Nanobody substitutions against a DUF192 domain protein from Bartonella, round by round

The chemical problem here is a mixed surface. The target, a DUF192 domain-containing protein from unclassified Bartonella, offers strands rich in Phe, Met and Val, with acidic and basic side chains scattered around them. A binder has to cover the greasy part without stranding the charges. The binder is a nanobody, and its CDR loops are where most of the substitutions fall. The structures are computed, and every change in binding is a prediction, not a measurement. Numbering simply runs along each chain, not by an antibody scheme.

Target sequence: MKTIFAAIVSFLMLSTNAMAQEAMRIPVDSAPISFLTASGAHNYSVEVAQKPQELEAGLMFRKDLPHDRAMLFVFAIQRDVMMWMKNTPLPLDMVFVDNNGKVVSLAYNTTPESTILISSGFPTRYVVELNAGEIDKMNLKQGDCVVHPAIAVKCVR
Starting binder: QVQLVESGGGLVQPGGSLRLSCAASGFTSKDYLMAWFRQAPGKEREGVSWLLLSIGTTTYVDSVKDRFTISRHNANNTVYLQMNMLKPEDTAIYYCAAMEIYDGHAVYITYSYWGQGTQVTVSS

Structure prediction before any mutation:
């Protein structure tokens, strides 16, 4: 009787472990995210992470991301936010955005799988993650605007 | 309840050094991100350095990289900020913070606990 019970428990634990490494996929939002820069507006399709499980998962285990796709992280309140690349195989650019939709900091070409924490050093309400190189392609700067319906204040240049 | 007590601030000449200490108590089983923030007169409070207690990883803002070192010693709950090659622009009130985190791809803070601050003045 005990031997049968132990075998069942082992099987169940193996099954749950295999599922923990699957990449999250959020449906592409109907509205693009726009970056308003000195050179004009740049638009990306966007997956919007807002629920706790979505914020936890992010782009972890994600092996592909279209170059015109972003992930927008929406926090309930402006707070101190850190990102890292733990379990994240794609190199990324990160855009840190305040309550007003303004860029407060930028991180470029993050190292895949790194556990070094990345912060703007300032209170942040939103983070946008892009493929590495996209910040340079847009010439995006601190103080530029990020616009999407999920960003409560519409930032204007 | 988490309690933080800073010490080690003071007056120092440019090029000098100070070591700040943060004695922490009241941690739960949660992971904590320890941090130093500073606030200069008339400016917003800004992050300076971070230490994740669970794995020991450290991060610095660029303006202090290679001059400041955050550390933890002796399996006690004391965190240090060694500040070398101090400049007048480092003049600020320095705060220790302990931030409860939810760790995933976004390491986001659910609660922050703050010390009272310690003044650092860099002047001739």
């Amino acid at each position: 009787m005990k031997t049968i019970f132990a075998a069942i428990v082992s099987f169940l634990m193996l099954s749950t472990n295999a599922m923990a490494q699957e990449a999250m996929r959020i449906p592409v939002d109907s509205a693009p995210i726009s970056f308003l820069t000195a050179s004009g507006a740049h638009n990306y399709s966007v997956e919007v992470a807002q629920k706790p499980q979505e914020l936890e998962a992010g782009l972890m285990f994600r092996k592909d991301l279209p170059h015109d796709r972003a992930m927008l992280f929406v926090f309930a309140i402006q707070r101190d936010v850190m990102m890292w690349m733990k379990n994240t195989p794609l190199p990324l650019d990160m855009v840190f955005v305040d309550n007003n939709g303004k860029v407060v900091s930028l991180a470029y070409n993050t190292t895949p799988e790194s556990t070094i924490l990345i912060s703007s050093g300032f209170p942040t309400r939103y983070v946008v993650e892009l493929n590495a190189g996209e910040i340079d392609k847009m010439n995006l700067k601190q103080g530029d605007c990020v616009v999407h319906p999920a960003i409560a204040v519409k930032c204007v240049r | 309840q988490v309690q933080l007590v800073e010490s080690g601030g003071g007056l120092v000449q440019p090029g000098g050094s100070l070591r700040l200490s943060c004695a922490a108590s009241g941690f739960t089983s949660k992971d904590y991100l320890m941090a130093w923030f500073r606030q200069a007169p008339g400016k917003e409070r800004e992050g300076v350095s971070w230490l994740l207690l669970s794995i020991g990883t450290t991060t610095y803002v660029d303006s202090v990289k290679d001059r400041f070192t955050i550390s933890r010693h002796n399996a006690n709950n004391t965190v240090y900020l060694q500040m070398n090659m101090l400049k007048p622009e480092d003049t600020a009130i320095y705060y220790c913070a302990a931030m409860e985190i939810y760790d995933g791809h976004a390491v986001y803070i659910t609660y922050s606990y703050w010390g009272q601050g310690t003044q650092v003045t860099v002047s001739s």

The model cannot settle on how this starting binder sits, so its contacts can't be read at the outset.

1. The first round pairs Trp50→Val in CDR2 with His105→Met in CDR3. Neither old residue has a contact that can be trusted. With both substitutions installed, the binder is expected to prove an inferior one, so the start remains the running best. The new pose is just as unsettled, so contacts explain nothing. What can be said is that the pair gives up a large aromatic and a polar ring for two aliphatic side chains.

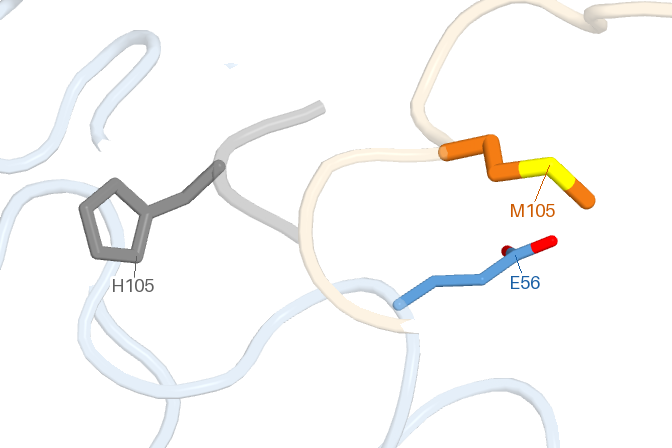
His105→Met near target Glu56, with the old side chain in gray, the new one in orange and the target in blue; the old binder is laid onto the new pose. In every panel, a dashed line is a polar contact in that particular model; only those that persist from model to model count as bonds in the text.

2. Tyr108→Phe, in CDR3, removes one hydroxyl and keeps the ring. The old Tyr has no dependable contact to lose. Here is the predicted call for Tyr108→Phe: binding is flat. It is not carried forward. The placement is still uncertain, so the result says only that the hydroxyl isn't visibly needed in this context.

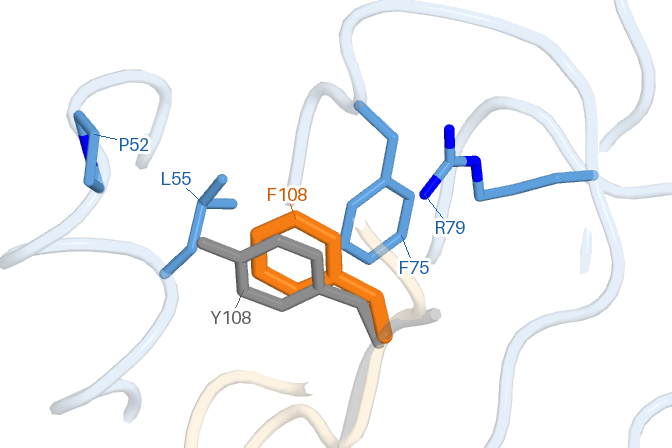
Tyr108→Phe, shown with target residues Pro52, Leu55, Phe75 and Arg79.

3. The same Tyr108 now becomes Met, which swaps the ring for a flexible, greasy chain. The starting contacts are as unclear as before. What follows from Tyr108→Met, by prediction, is no net effect on binding, and the running best stands. No reliable pose emerges to explain why.

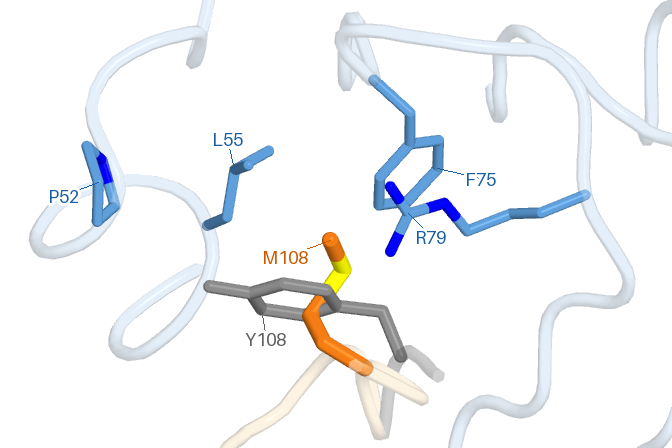
Tyr108→Met, shown with target residues Pro52, Leu55, Phe75 and Arg79.

4. Leu52→Phe in CDR2 comes with Ile109→Leu in CDR3. The first adds an aromatic ring, while the second only reshapes an aliphatic side chain. Neither old residue has a readable contact. Applied to this binder, the pair is predicted to be detrimental to binding the target, and it is dropped. The bulkier Phe52 is the larger chemical change, but the two aren't separated and the pose offers no help.

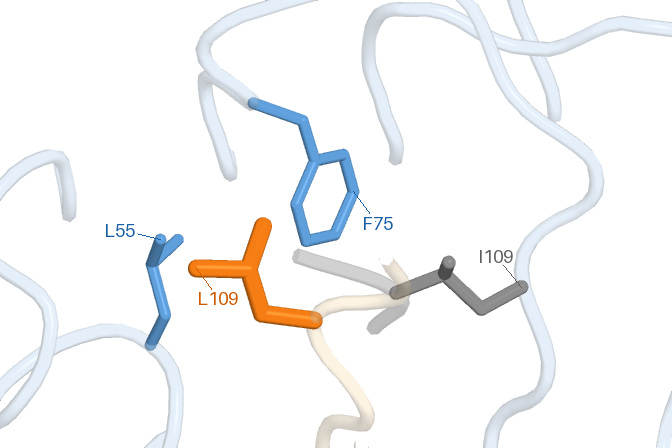
Ile109→Leu near target Leu55 and Phe75, with the old binder laid onto the new pose.

5. Four CDR3 substitutions arrive together: Asp103→Thr, Gly104→Pro, His105→Tyr and Ser112→Asn. The old residues again have no trustworthy contacts. Within the binder, this set is predicted to decrease affinity for the target, so none of it is kept. The set removes a negative charge and puts a rigid Pro where a flexible Gly was, but no contact shows which change matters.

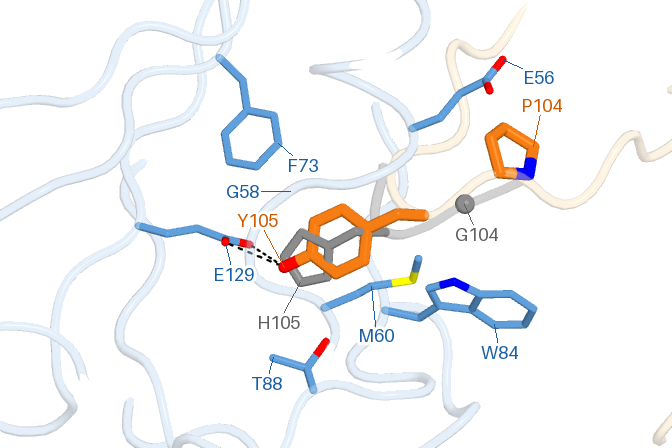
His105→Tyr and Gly104→Pro, shown with target residues Glu56, Gly58, Met60, Phe73, Trp84, Thr88 and Glu129.

6. Tyr102→Gly, Ala106→Ile and Val107→Phe all fall in CDR3, and the residues they replace have no settled contacts. With the three installed, the binder is predicted to prove a superior one, and all three are carried forward. A readable interface now appears. Ile106 lies against target Phe75 and Met83. Phe107 covers Met82, Trp84 and Leu117, and its backbone hydrogen-bonds with that of Met82. Gly102 makes only slight contact with Trp84. Ile106 probably helps by adding greasy bulk over a greasy strand, though the round can't divide the credit.

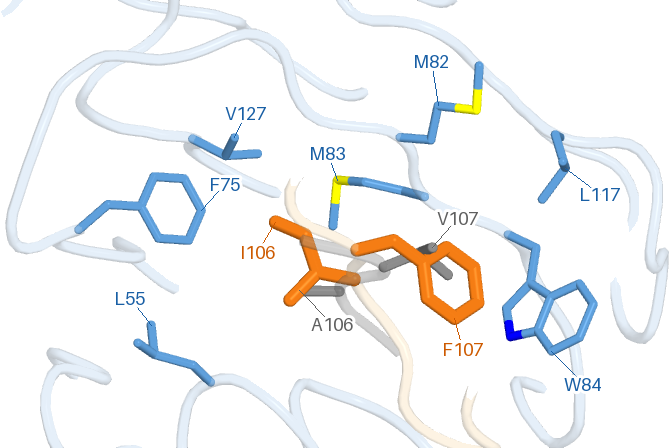
Val107→Phe and Ala106→Ile, shown with target residues Leu55, Phe75, Met82, Met83, Trp84, Leu117 and Val127.

7. Leu33→Gln puts a polar side chain in CDR1, where Leu33 rests on target Met82 and Leu117. The predicted call is that binding stays flat, and Leu33 is retained. Gln33 keeps Met82 but loses Leu117. Binder Leu52 picks up Leu117 instead, which may offset the loss.

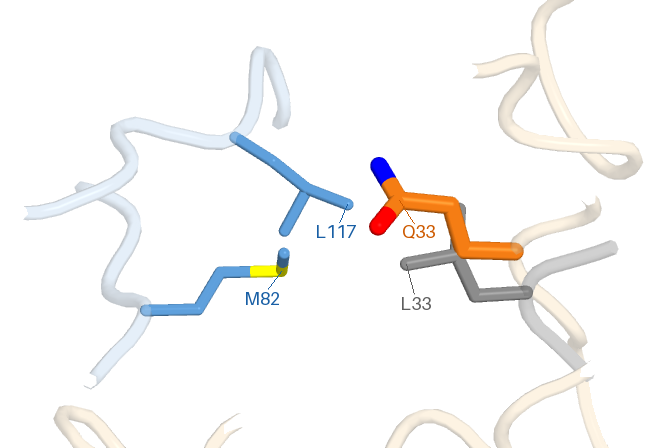
Leu33→Gln, shown with target residues Met82 and Leu117.

8. Thr110→Asp introduces a negative charge late in CDR3, where Thr110 only grazes target Arg79. What follows for binding is a predicted enhancement, and Asp110 joins the running best. It forms a salt bridge with Arg79, and opposite charges are the likely reason for the gain.

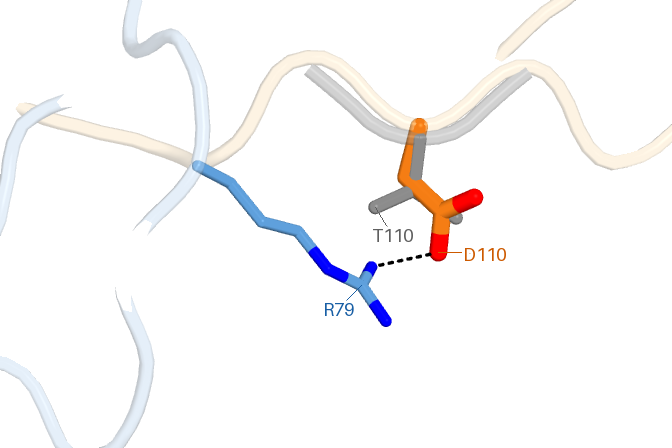
Thr110→Asp, shown with target residue Arg79.

9. Asp103→Gly and Asp110→Val remove two negative charges from CDR3. Before the change, Asp103 is salt-bridged to target Lys86 and Asp110 to target Arg79. Applied to this binder, the pair is predicted to be detrimental to binding, so both Asp residues stay. Gly103 makes only slight contact with Glu56, and Val110 has no stable partner. New CDR2 contacts, including one from Thr57 to the backbone of Thr115, don't make up for this. Losing both charge pairs is the probable cause.

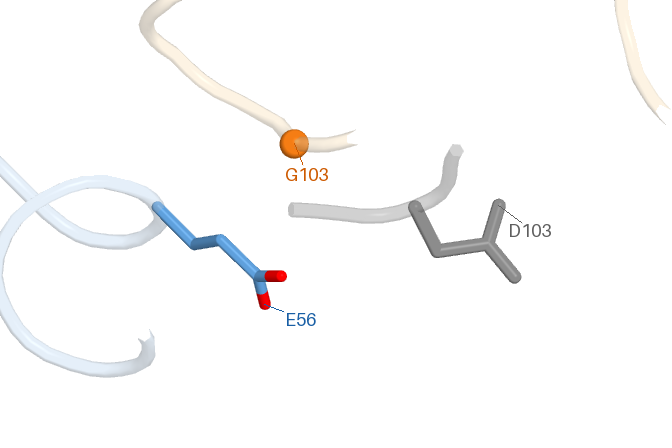
Asp103→Gly near target Glu56, with the old binder laid onto the new pose.

10. His105→Lys is combined with Ile106→Pro. His105 is busy: its backbone bonds with those of Glu56 and Trp84, and its side chain reaches Glu129 and the Trp84 backbone. Ile106 sits among Phe73, Phe75, Val81, Met83 and Val127. Within the binder, this pair is predicted to decrease affinity by a large margin, and it is rejected. The settled pose disappears altogether. Pro is rigid and has a smaller greasy surface than Ile, which makes it a suspect, but the round doesn't isolate it.

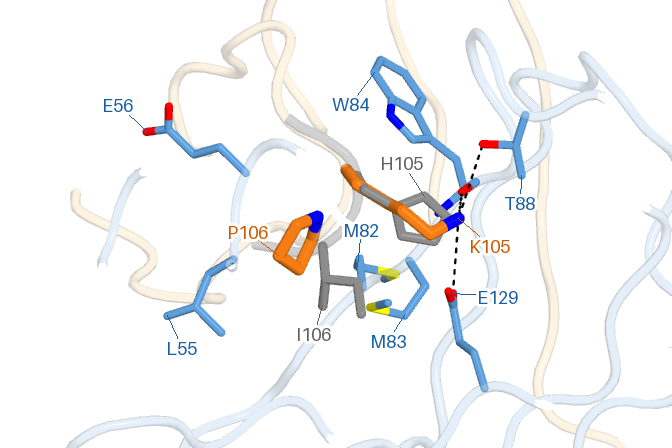
His105→Lys and Ile106→Pro, shown with target residues Leu55, Glu56, Met82, Met83, Trp84, Thr88 and Glu129.

11. Ile55→Tyr changes a CDR2 residue that touches only target Thr115. With Tyr55 installed, the binder is expected to prove superior, and the substitution is kept. Tyr55 now covers Trp84, Lys86 and Thr115, and hydrogen-bonds to Lys86. A larger aromatic with a polar hydroxyl plausibly suits this mixed patch, even though His105 and Ile106 give up some packing elsewhere.

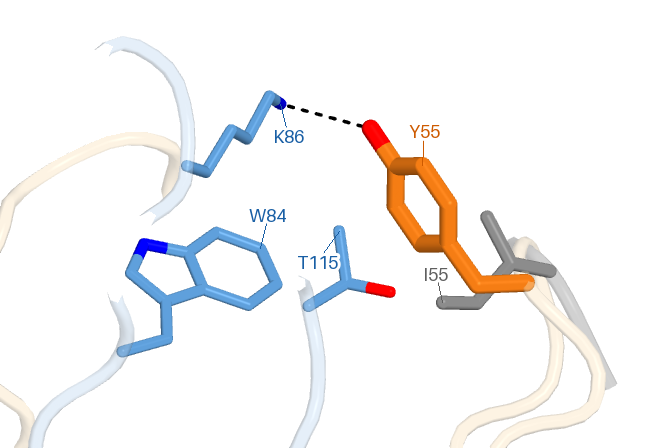
Ile55→Tyr, shown with target residues Trp84, Lys86 and Thr115.

12. Phe107→Asp replaces a large ring with a small, charged side chain. Phe107 packs against target Met82, Trp84 and Leu117, with a backbone pairing to Met82. The prediction for Phe107→Asp is that binding is flat, so Phe107 remains. Asp107 loses all the packing but holds the backbone pairing. That surviving bond may matter most here, though the contacts don't really explain why the lost packing costs so little.

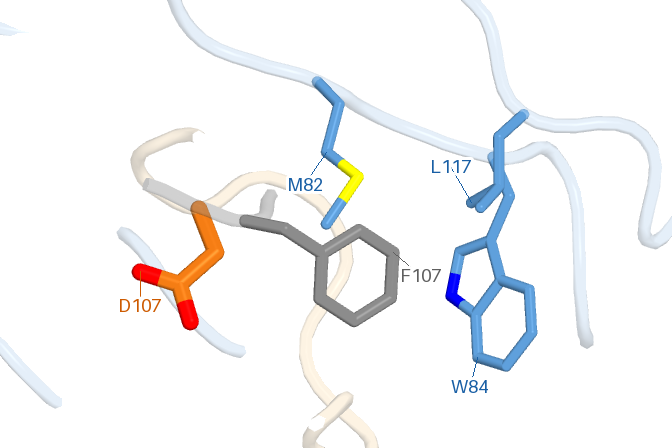
Phe107→Asp, shown with target residues Met82, Trp84 and Leu117.

13. Gly104→His, Ile106→Val and Ile109→Phe go in together. Gly104 offers a backbone hydrogen bond to target Trp84, Ile106 packs against Phe73, Phe75 and Met83, and Ile109 pairs with the Asp80 backbone while covering Asp80, Val81 and Met82. What follows for binding is predicted impairment, and the running best is unchanged. His104 keeps its backbone bond and leans on Glu56. Val106 loses Phe73. Phe109 loses its whole set and only grazes Arg79. Phe may be too bulky for that spot, but the effects aren't separated.

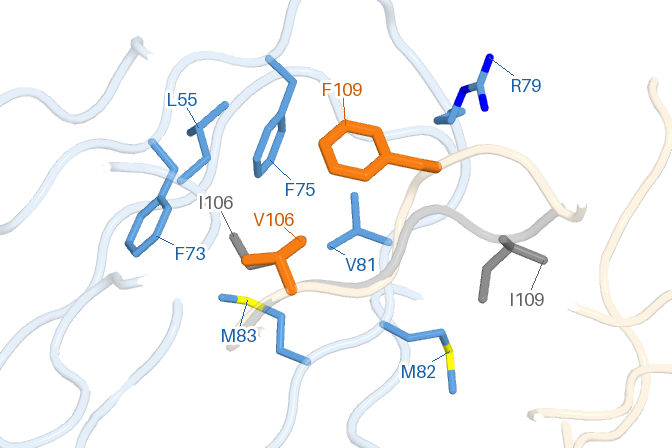
Ile106→Val and Ile109→Phe, shown with target residues Leu55, Phe73, Phe75, Arg79, Val81, Met82 and Met83.

14. His105→Lys returns, now with Ile109→Leu. His105 hydrogen-bonds to target Glu129, and Ile109 packs on Asp80, Val81 and Met82. Applied to this binder, the pair is predicted to be beneficial, and both substitutions are carried forward. Lys105 keeps the backbone pairing with Glu56 and Trp84 and forms a salt bridge with Glu129, while Leu109 preserves every contact Ile109 had. The new charge pair is the likeliest reason. Since Lys105 is tolerated here, suspicion for the collapse in round 10 shifts towards Pro106.

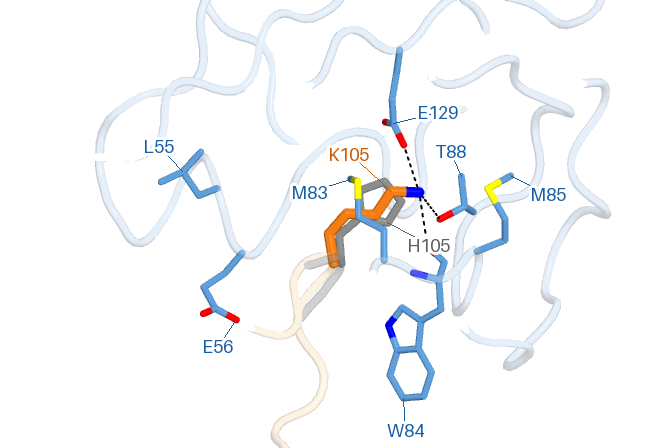
His105→Lys, shown with target residues Leu55, Glu56, Met83, Trp84, Met85, Thr88 and Glu129.

15. Gly104→Val adds a branched, greasy side chain where Gly104 has only its backbone bond to target Trp84. Within the binder, this change is predicted to decrease affinity, and Gly104 stays. Val104 keeps the bond and now presses on Glu56. A greasy group against a charged one is a poor match, which may be the reason, since no contact is lost at this position.

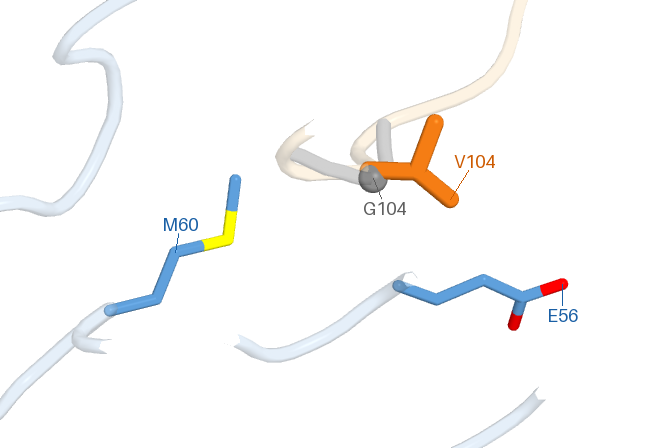
Gly104→Val, shown with target residues Glu56 and Met60.

16. Leu52→Val and Thr57→Ser both trim CDR2. Leu52 covers target Trp84 and Leu117, while Thr57 hydrogen-bonds to the Thr115 backbone and packs on Thr115 and Ile116. With both installed, the binder is predicted to prove superior, and both are kept. Val52 holds the same partners. Ser57 keeps its backbone contact and adds a hydrogen bond to the Thr115 side chain, a plausible source of the gain, though the pair was not split.

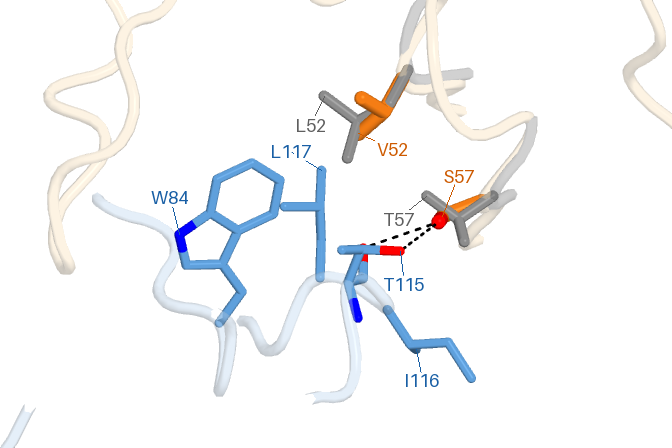
Thr57→Ser and Leu52→Val, shown with target residues Trp84, Thr115, Ile116 and Leu117.

17. Thr58→Ala, Ile106→Val, Tyr108→Trp and Tyr111→Phe are made as a set. Thr58 grazes target Ile116, Ile106 packs on Leu55, Phe73, Phe75, Val81 and Met83, Tyr108 covers Phe75, Arg79 and Val81, and Tyr111 has no lasting contact. Here is the predicted call for the set: binding is up, and all four are carried forward. Val106 narrows to Phe73 and Phe75, Trp108 keeps the Tyr's partners, and the unchanged Thr59 gains a hydrogen bond to the Leu117 backbone. Trp's larger aromatic surface may contribute, but the contacts don't settle which change matters.

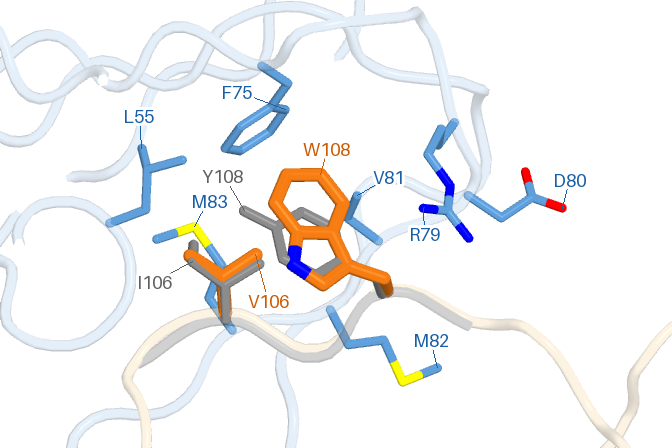
Ile106→Val and Tyr108→Trp, shown with target residues Leu55, Phe73, Phe75, Arg79, Asp80, Val81, Met82 and Met83.

The binder from round 17 is the overall best, predicted to be far better than the start, and its computed pose is now a confident one.

Final binder: QVQLVESGGGLVQPGGSLRLSCAASGFTSKDYLMAWFRQAPGKEREGVSWLVLSYGSATYVDSVKDRFTISRHNANNTVYLQMNMLKPEDTAIYYCAAMEIGDGKVFWLDFSYWGQGTQVTVSS

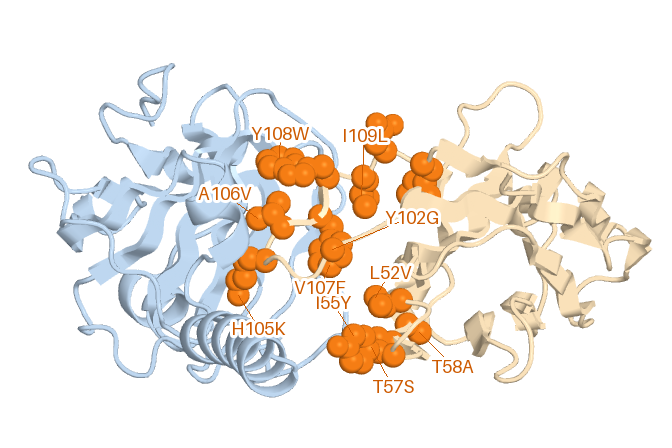
The whole final complex, with the target in pale blue, the binder in pale orange and the side chains that differ from the start as orange spheres.

So what does this target want? The predictions favor a CDR3 that runs along the Met82 strand, with CDR2 covering Trp84, Thr115 and Leu117. Position 106 wants a medium aliphatic such as Ile or Val, and Pro is best avoided there. Position 109 takes Leu or Ile, while Phe appears only in a losing set. Position 108 accepts Tyr, Phe or Met about equally in the early, unsettled poses, and Trp is part of the best design.

Charges should be matched. Lys105 answers Glu129, and Asp103 answers Lys86. Asp110 helps when introduced alone, although its bridge to Arg79 is not among the final contacts. Tyr55 is the clearest CDR2 gain, and a small hydroxyl residue at 57 suits Thr115. Position 52 does well with Leu or Val, with Phe doubtful. Gly104 is best left without a side chain. Positions 33 and 107 look forgiving: Gln33 and Asp107 are each predicted to be neutral, so the backbone pairing at 107 may count for more than its ring.